# Minibinder substitutions against Neisseria cytochrome C

The target was cytochrome C from Neisseria.

Target sequence: MNTKATLTAVLLLAASATFAAPAENDKQQGIEAFCNAAANMAYDSMLSGLKGEKRPAIQKKLEAKYLKPFADDKNLSGIMGEQIKYALKKTEVILKEAKQAGLKVKPAEYEELAMEAGRAEMEVCMKNMAE

Starting minibinder: MLSVAERMSEILEKFLKEKDGMSSKEIKEKAKKVVDELLKIKNENDDDDDDDDDVIIYAAFNILFKLIMFA

Co-folded model of the target and the binder:
């Protein structure tokens, strides 16, 4: 899944919301695009962490990818900043727990674990958006 | 003394009850103010590392994002 294409879809929906298109369909597409971006963020964070990257370096990458498109809106950029912090914290906690349990993750397993982090985040985001 | 998450949850719950009587424009405007308030609380309590609180806080911002974008 292409992260830039996902963020572009979210931005396009926000920019074009003033037309007489079916609002319910546009809303659902926007929610799905946002949660897909959140899932990609969780994936990116976990994969980077598994590869040994440190939190400040991961944070810079996530900000460039996920925060910059919202830079003109302080409320949305503030929310995206909190989303980034959440992804980084989940990565740290999971990796700390694996180390404490004596689990060594092999490089061949990195992709699957990062995919699991993304899928879990998609589920959480979609559930929160339905409330 | 209320935790950070409890304070943020109270603010959000009050807003969610109040929004039933608001127009879409009023909901969006108030949601932005609620975001500002929650971010201030979060920034004042930066060193909270409770994972259960993180889940609640994350959900609050998801809901507010939805209301700002799609109310």
């Amino acid at each position: 899944m292409n992260t830039k294409a996902t963020l572009t879809a979210v931005l396009l929906l926000a920019a074009s919301a003033t037309f007489a298109a079916p609002a319910e369909n546009d809303k659902q597409q926007g929610i799905e695009a946002f949660c897909n971006a959140a899932a990609n963020m969780a994936y990116d964070s976990m994969l980077s962490g598994l590869k040994g990257e440190k939190r400040p370096a991961i944070q810079k990458k996530l900000e460039a990818k996920y925060l910059k498109p919202f830079a003109d809106d302080k409320n949305l950029s503030g929310i995206m900043g909190e989303q980034i912090k959440y992804a980084l914290k989940k990565t740290e906690v999971i990796l700390k727990e694996a180390k404490q349990a004596g689990l060594k993750v092999k490089p061949a397993e990195y992709e699957e674990l990062a995919m699991e982090a993304g899928r879990a985040e998609m589920e959480v985001c979609m559930k929160n958006m339905a409330e | 003394m209320l935790s950070v998450a409890e304070r943020m949850s109270e603010i959000l719950e009050k807003f969610l009850k109040e929004k039933d009587g608001m127009s879409s424009k009023e909901i969006k405007e108030k949601a932005k103010k609620v975001v500002d308030e929650l971010l201030k609380i979060k920034n004042e309590n930066d060193d909270d590392d409770d994972d259960d609180d993180d889940v609640i806080i994350y959900a609050a911002f998801n809901i507010l994002f939805k209301l700002i974008m799609f109310a």

All structures and outcomes here are computational predictions, and none was confirmed by experiment.

## Round 1: Y58I + F65Y

Y58I + F65Y, both in binder helix 3, sent computed binding sharply down. Y58 had hydrogen-bonded to target Q83 and E121, and F65 had rested against target F34, L76, I79 and M129. The variant could not be placed reliably. Removing a hydrogen-bonding ring and adding a hydroxyl to a nonpolar patch could each be costly, but their effects were not separated.

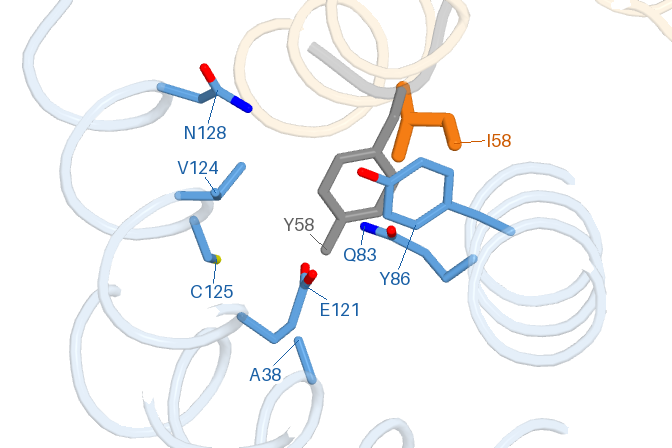
Y58I laid onto the earlier pose near target Q83, Y86 and E121, with the old side chain gray, the new one orange and target residues blue. Each close-up shows one of several predicted models, with close polar atoms joined by dashes; the text counts only contacts that most of the models share.

## Round 2: F61L

F61L, in helix 3, made a poorer predicted binder than the running best, still the starting design. Leucine touched target I79 and E82 just as phenylalanine had, and binder D49 gained a salt bridge to target K89. The broad aromatic ring may have covered this surface more fully.

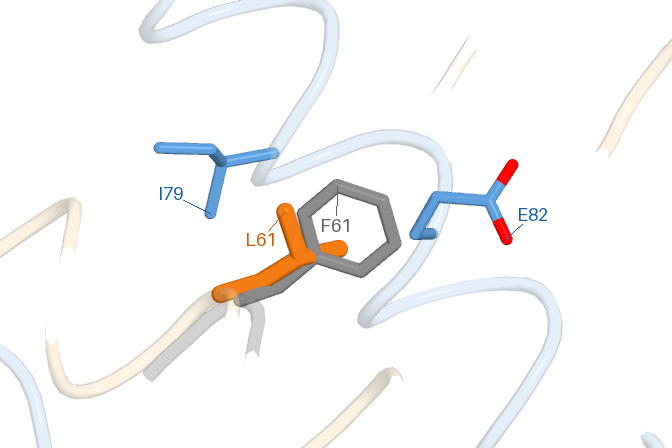
F61L beside target I79 and E82.

## Round 3: Y58W

Y58W alone was a large predicted loss. Tryptophan stayed against target Q83 and Y86, but lost the hydrogen bonds to Q83 and E121 and the contact with V124. The site seemed to need tyrosine's shape and hydroxyl, which a larger ring could not replace.

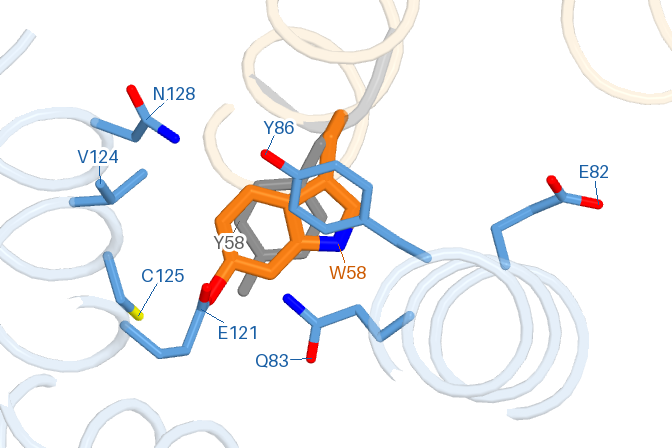
Y58W among target Q83, Y86, E121 and V124.

## Round 4: K28R

With K28R, computed binding was essentially unchanged. Neither side chain at this helix 2 position kept a lasting contact with the target, and the substitution was not retained.

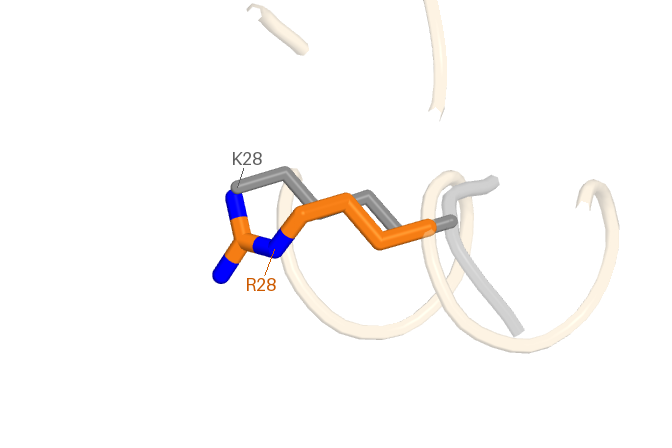
K28R, with no target residue near enough to draw.

## Round 5: L64R

L64R brought a steep drop in computed binding. This helix 3 leucine had only grazed target I79, yet the arginine variant had no dependable binding geometry. A long, charged side chain may have disturbed the nearby nonpolar interface or the binder's own core.

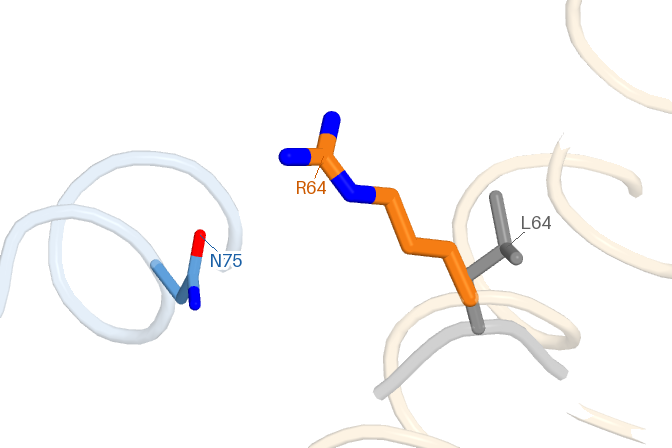
L64R near target N75.

## Round 6: K66D

K66D, in helix 3, gave a much poorer predicted binder. Lysine had hydrogen-bonded to the backbone of target M129 and E131, at the end of the last helix. Aspartate cannot donate such bonds, and its new salt bridge to target K27 apparently did not compensate. Binder M69 also lost contact with target L76, and binder N62 switched its hydrogen bond from target N128 to Q83.

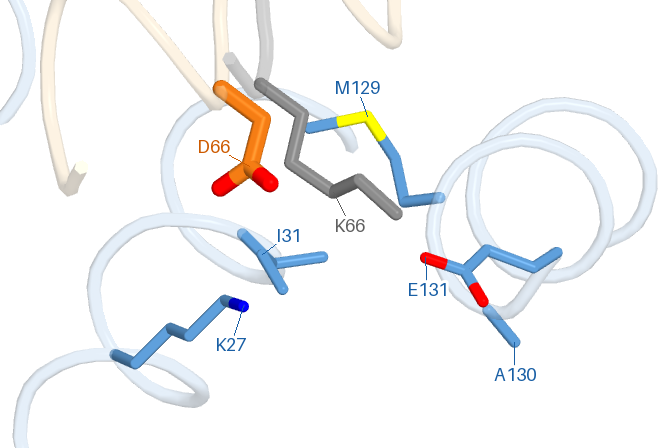
K66D with target K27, M129 and E131.

## Round 7: V55I

V55I produced neither a predicted gain nor a loss. Both valine and isoleucine only brushed target Y86 from helix 3. A new contact between binder I63 and target E131 brought no evident benefit, and V55 stayed.

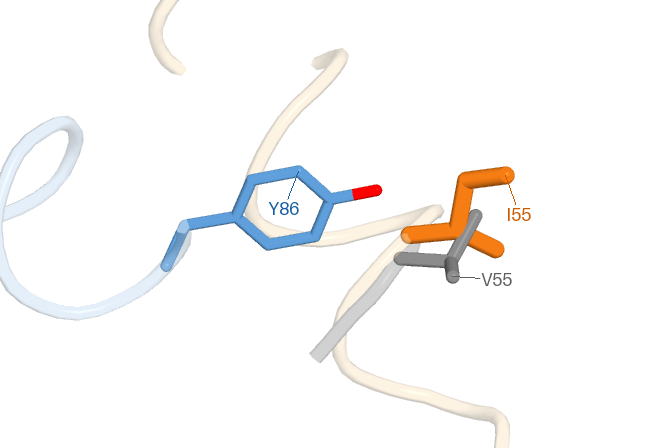
V55I beside target Y86.

## Round 8: K32L

Computed binding fell heavily with K32L, in helix 2. Leucine preserved both the backbone hydrogen bond to target N75 and the close contact with it, so the contacts did not explain the result. Losing the positive charge was one possible cause.

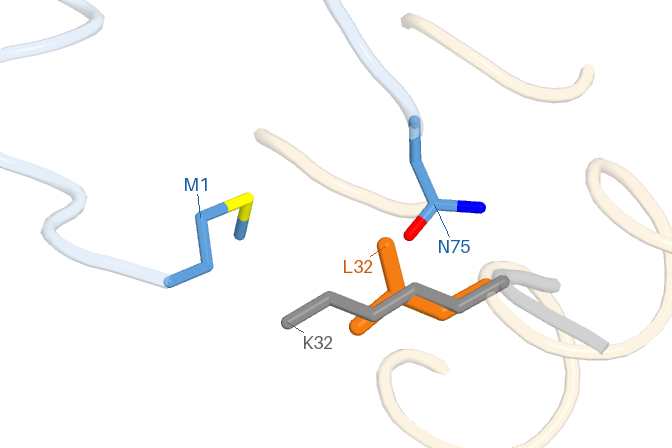
K32L near target N75 and M1.

## Round 9: D54E + F70M

D54E + F70M, at opposite ends of helix 3, was a large predicted loss. Binder D54 had formed a salt bridge with target K89 and touched Y86, while binder F70 had covered target K27, G30 and I31. The variant's position on the target was uncertain, and neither substitution could be blamed individually.

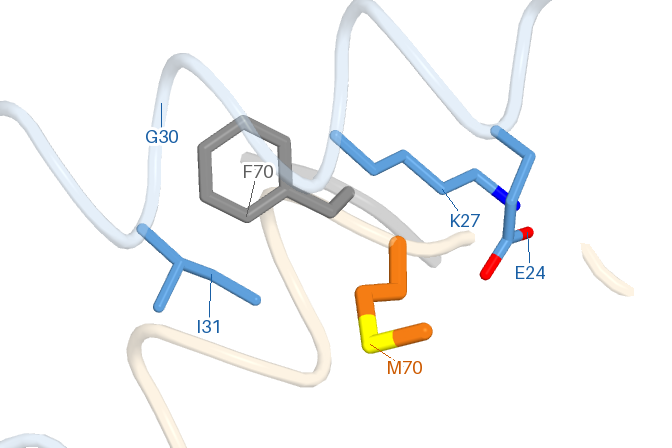
F70M near target K27, G30 and I31.

## Round 10: F70H

F70H also made the design a far poorer predicted binder, with no trustworthy placement on the target. Target G30 has no side chain, leaving a flat spot beside I31 that a phenyl ring can cover. The smaller, more polar histidine probably suited it badly.

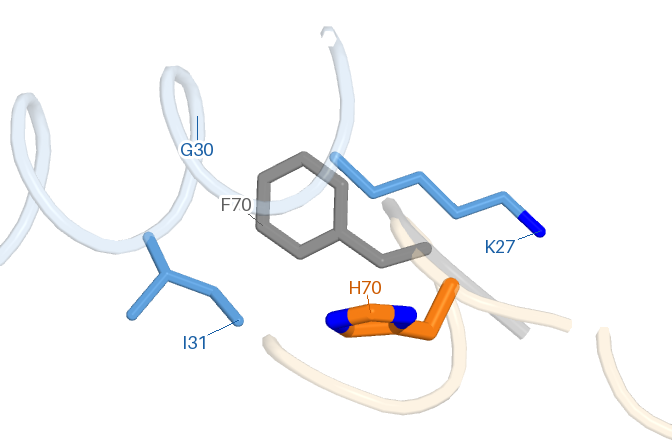
F70H with target K27, G30 and I31.

## Round 11: K32R

K32R raised computed binding and became the running best. Arginine kept lysine's contacts with target N75, added another hydrogen bond to it and formed a salt bridge with target D73. Its long reach and multiple hydrogen-bond donors likely let it engage both residues. Together with K32L, this suggested that positive charge mattered here.

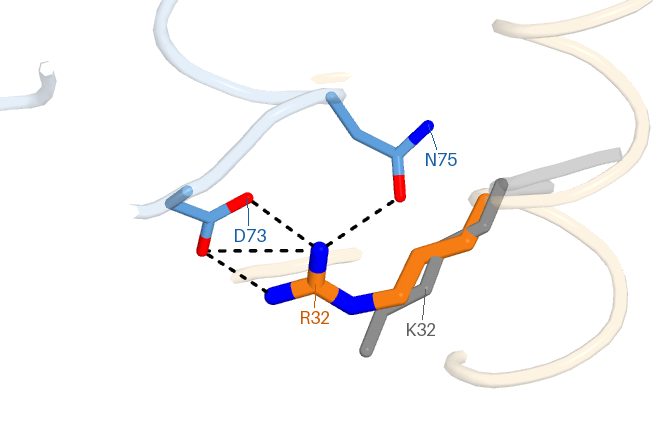
K32R with target D73 and N75.

## Round 12: F65N

On the new running best, F65N caused a large predicted loss. Phenylalanine had nestled against target F34, L76 and I79, and the asparagine variant could not be positioned with confidence. A small polar amide probably left this hydrophobic patch unfilled.

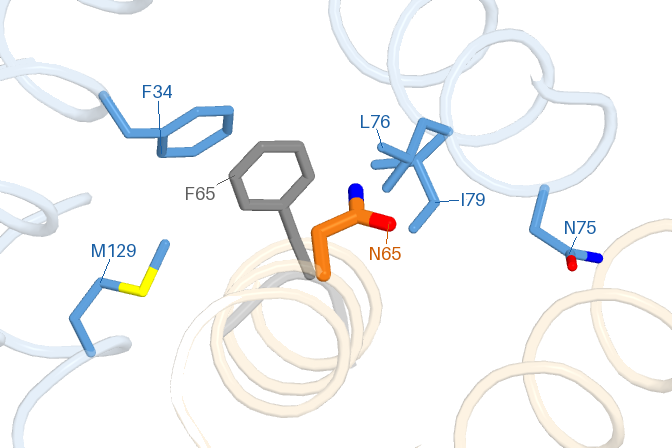
F65N laid onto the earlier pose, near target F34, L76, I79 and M129.

## Round 13: D51E + N62Q

D51E + N62Q, both in helix 3, gave a better predicted binder and was carried forward. Binder position 51 lost its salt bridge to target K89. Q62 kept asparagine's hydrogen bonds to target Q83 and N128, added one to E121 and reached F34 and C125. Glutamine's extra length was a plausible source of the gain, although neither substitution was tried alone.

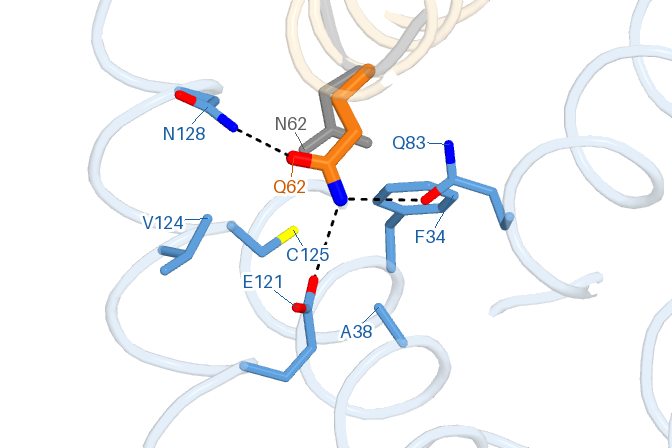
N62Q among target F34, Q83, E121, C125 and N128.

## Round 14: K42Y + K66V

Computed binding went far down with K42Y + K66V. In helix 2, Y42 lay against target E82 but gave up lysine's salt bridge to it. V66 gained contact with target F34 and lost the hydrogen bonds to the backbone of M129 and E131. This round alone could not apportion the loss.

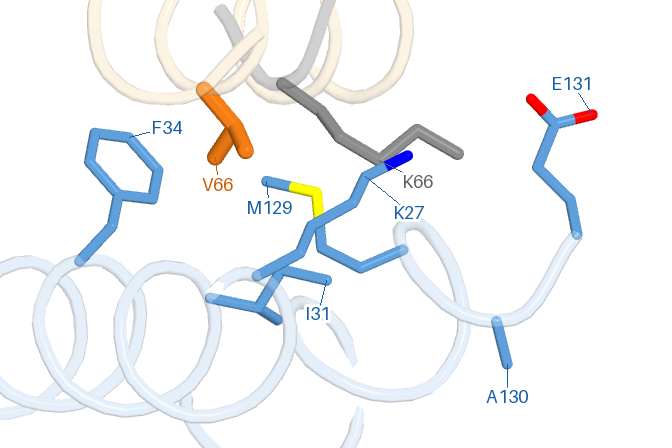
K66V near target I31, F34, M129 and E131.

## Round 15: K66V

K66V by itself was again a large predicted loss, so it was sufficient without K42Y. Valine touched target I31, F34 and M129, while binder F70 lost its hold on target I31 and a backbone hydrogen bond to K27. Like aspartate, valine could not donate side-chain hydrogen bonds to the target backbone, which was the likely shared weakness.

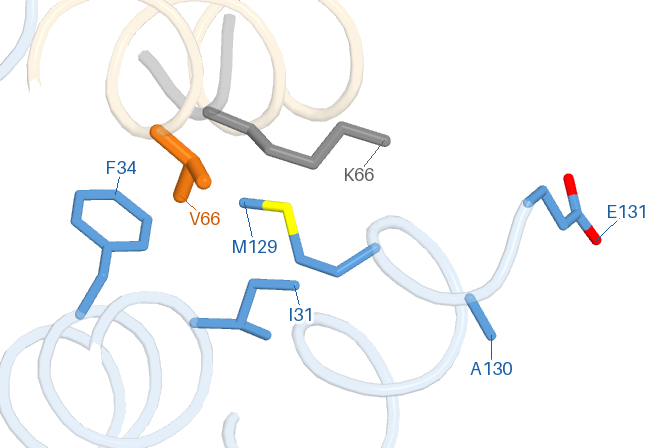
K66V with target I31, F34, M129 and E131.

## Round 16: D49Y

D49Y, in the loop before helix 3, was a predicted gain and joined the running best. The backbone hydrogen bond to target K89 persisted, tyrosine added no contact, and binder Q62 lost its bond to target Q83. The contacts left the gain unexplained, though removing a charge from this very acidic loop may have helped.

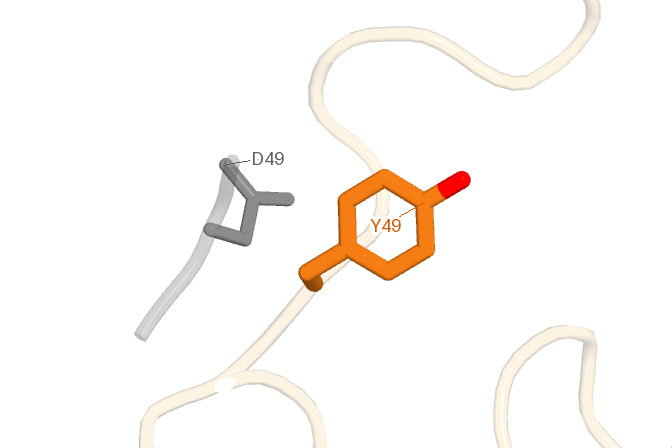
D49Y with the old binder laid onto the new pose and no target residue close enough to draw.

## Round 17: F61R

F61R left the design a much poorer predicted binder. Arginine formed a salt bridge with target E82 but lost contact with I79, and binder D54 came away from target Y86. As with F61L, the result suggested that aromatic coverage of I79 mattered, and an added charge pair did not replace it.

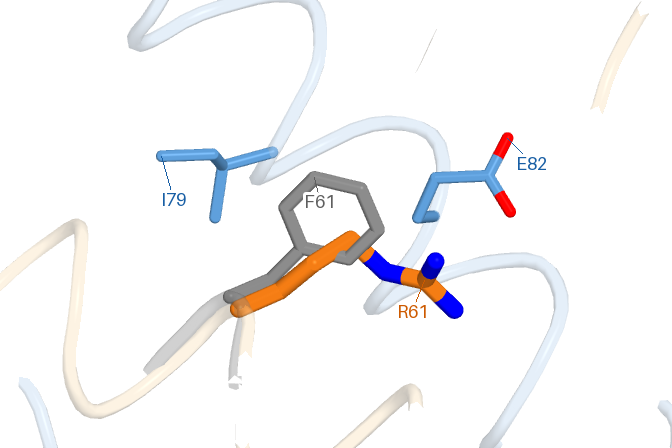
F61R beside target I79 and E82.

## Round 18: A59N

Computed binding held about level with A59N, in helix 3. Alanine had only skimmed target N128, whereas asparagine pressed against it and formed a hydrogen bond. That bond may merely have replaced one to water, and A59 was kept.

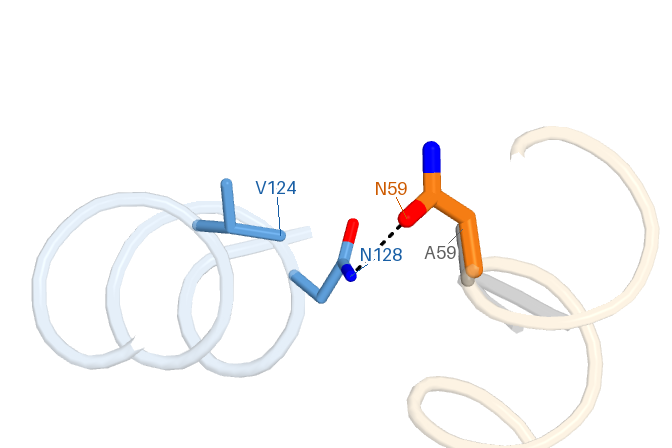
A59N near target V124 and N128.

## Round 19: V35A

V35A, in helix 2, made little difference to computed binding and was not adopted. Alanine made only faint contact with target N75 and I79, where valine had sat more closely, and binder L39 lost contact with target E82. New contacts from binder Q62 to target Q83 and binder F65 to target M80 may have offset this.

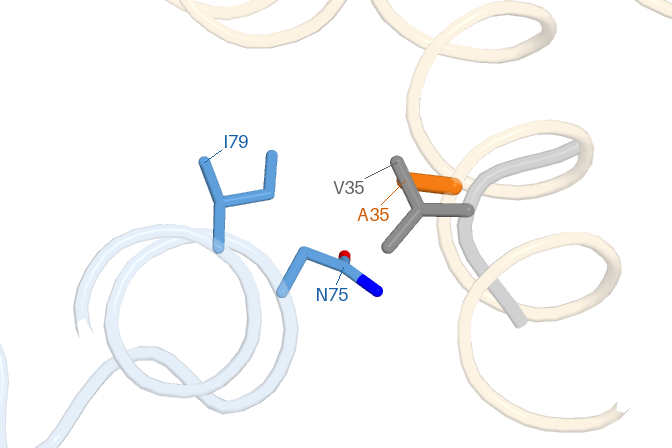
V35A beside target N75 and I79.

## The final design

The overall best came from round 16 and carried K32R + D49Y + D51E + N62Q. It was a far better predicted binder than the start, with a confidently modelled interface.

Final sequence: MLSVAERMSEILEKFLKEKDGMSSKEIKEKARKVVDELLKIKNENDDDYDEDDDVIIYAAFQILFKLIMFA

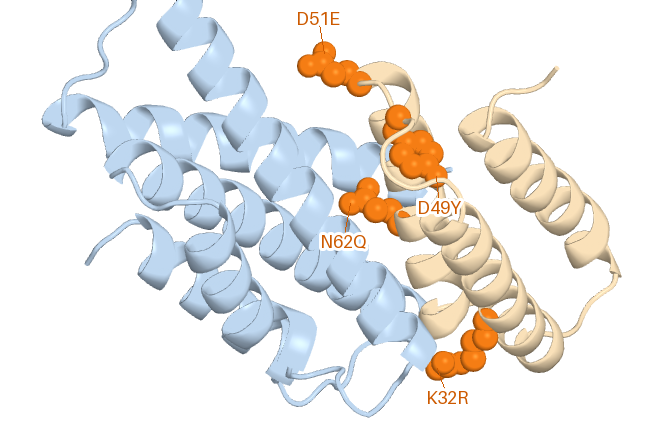
The final complex, with the target pale blue, the binder pale orange and side chains that differ from the start as orange spheres.

## What this target wants from a binder

The predictions favored an aromatic face on binder helix 3: F61 over target I79, F65 against target F34, L76 and I79, and F70 over target G30 and I31. Binder position 58 favored tyrosine, hydrogen-bonded to target Q83 and E121.

Around that face, they favored long hydrogen-bond donors: binder R32 for target D73 and N75, K66 for the target backbone at M129, and probably Q62 for target E121 and N128. Binder D36, K42 and D54 formed salt bridges with target K74, E82 and K89, respectively, but were never tested singly. Tyrosine was preferred to aspartate at binder position 49 for unclear reasons, while positions 28, 35, 55 and 59 tolerated the substitutions tried.

The predictions argued against shrinking the aromatic anchors or making them polar, enlarging Y58, putting arginine at 64, or removing the positive charge at 32 or 66. A new salt bridge did not pay when it displaced one of these key interactions.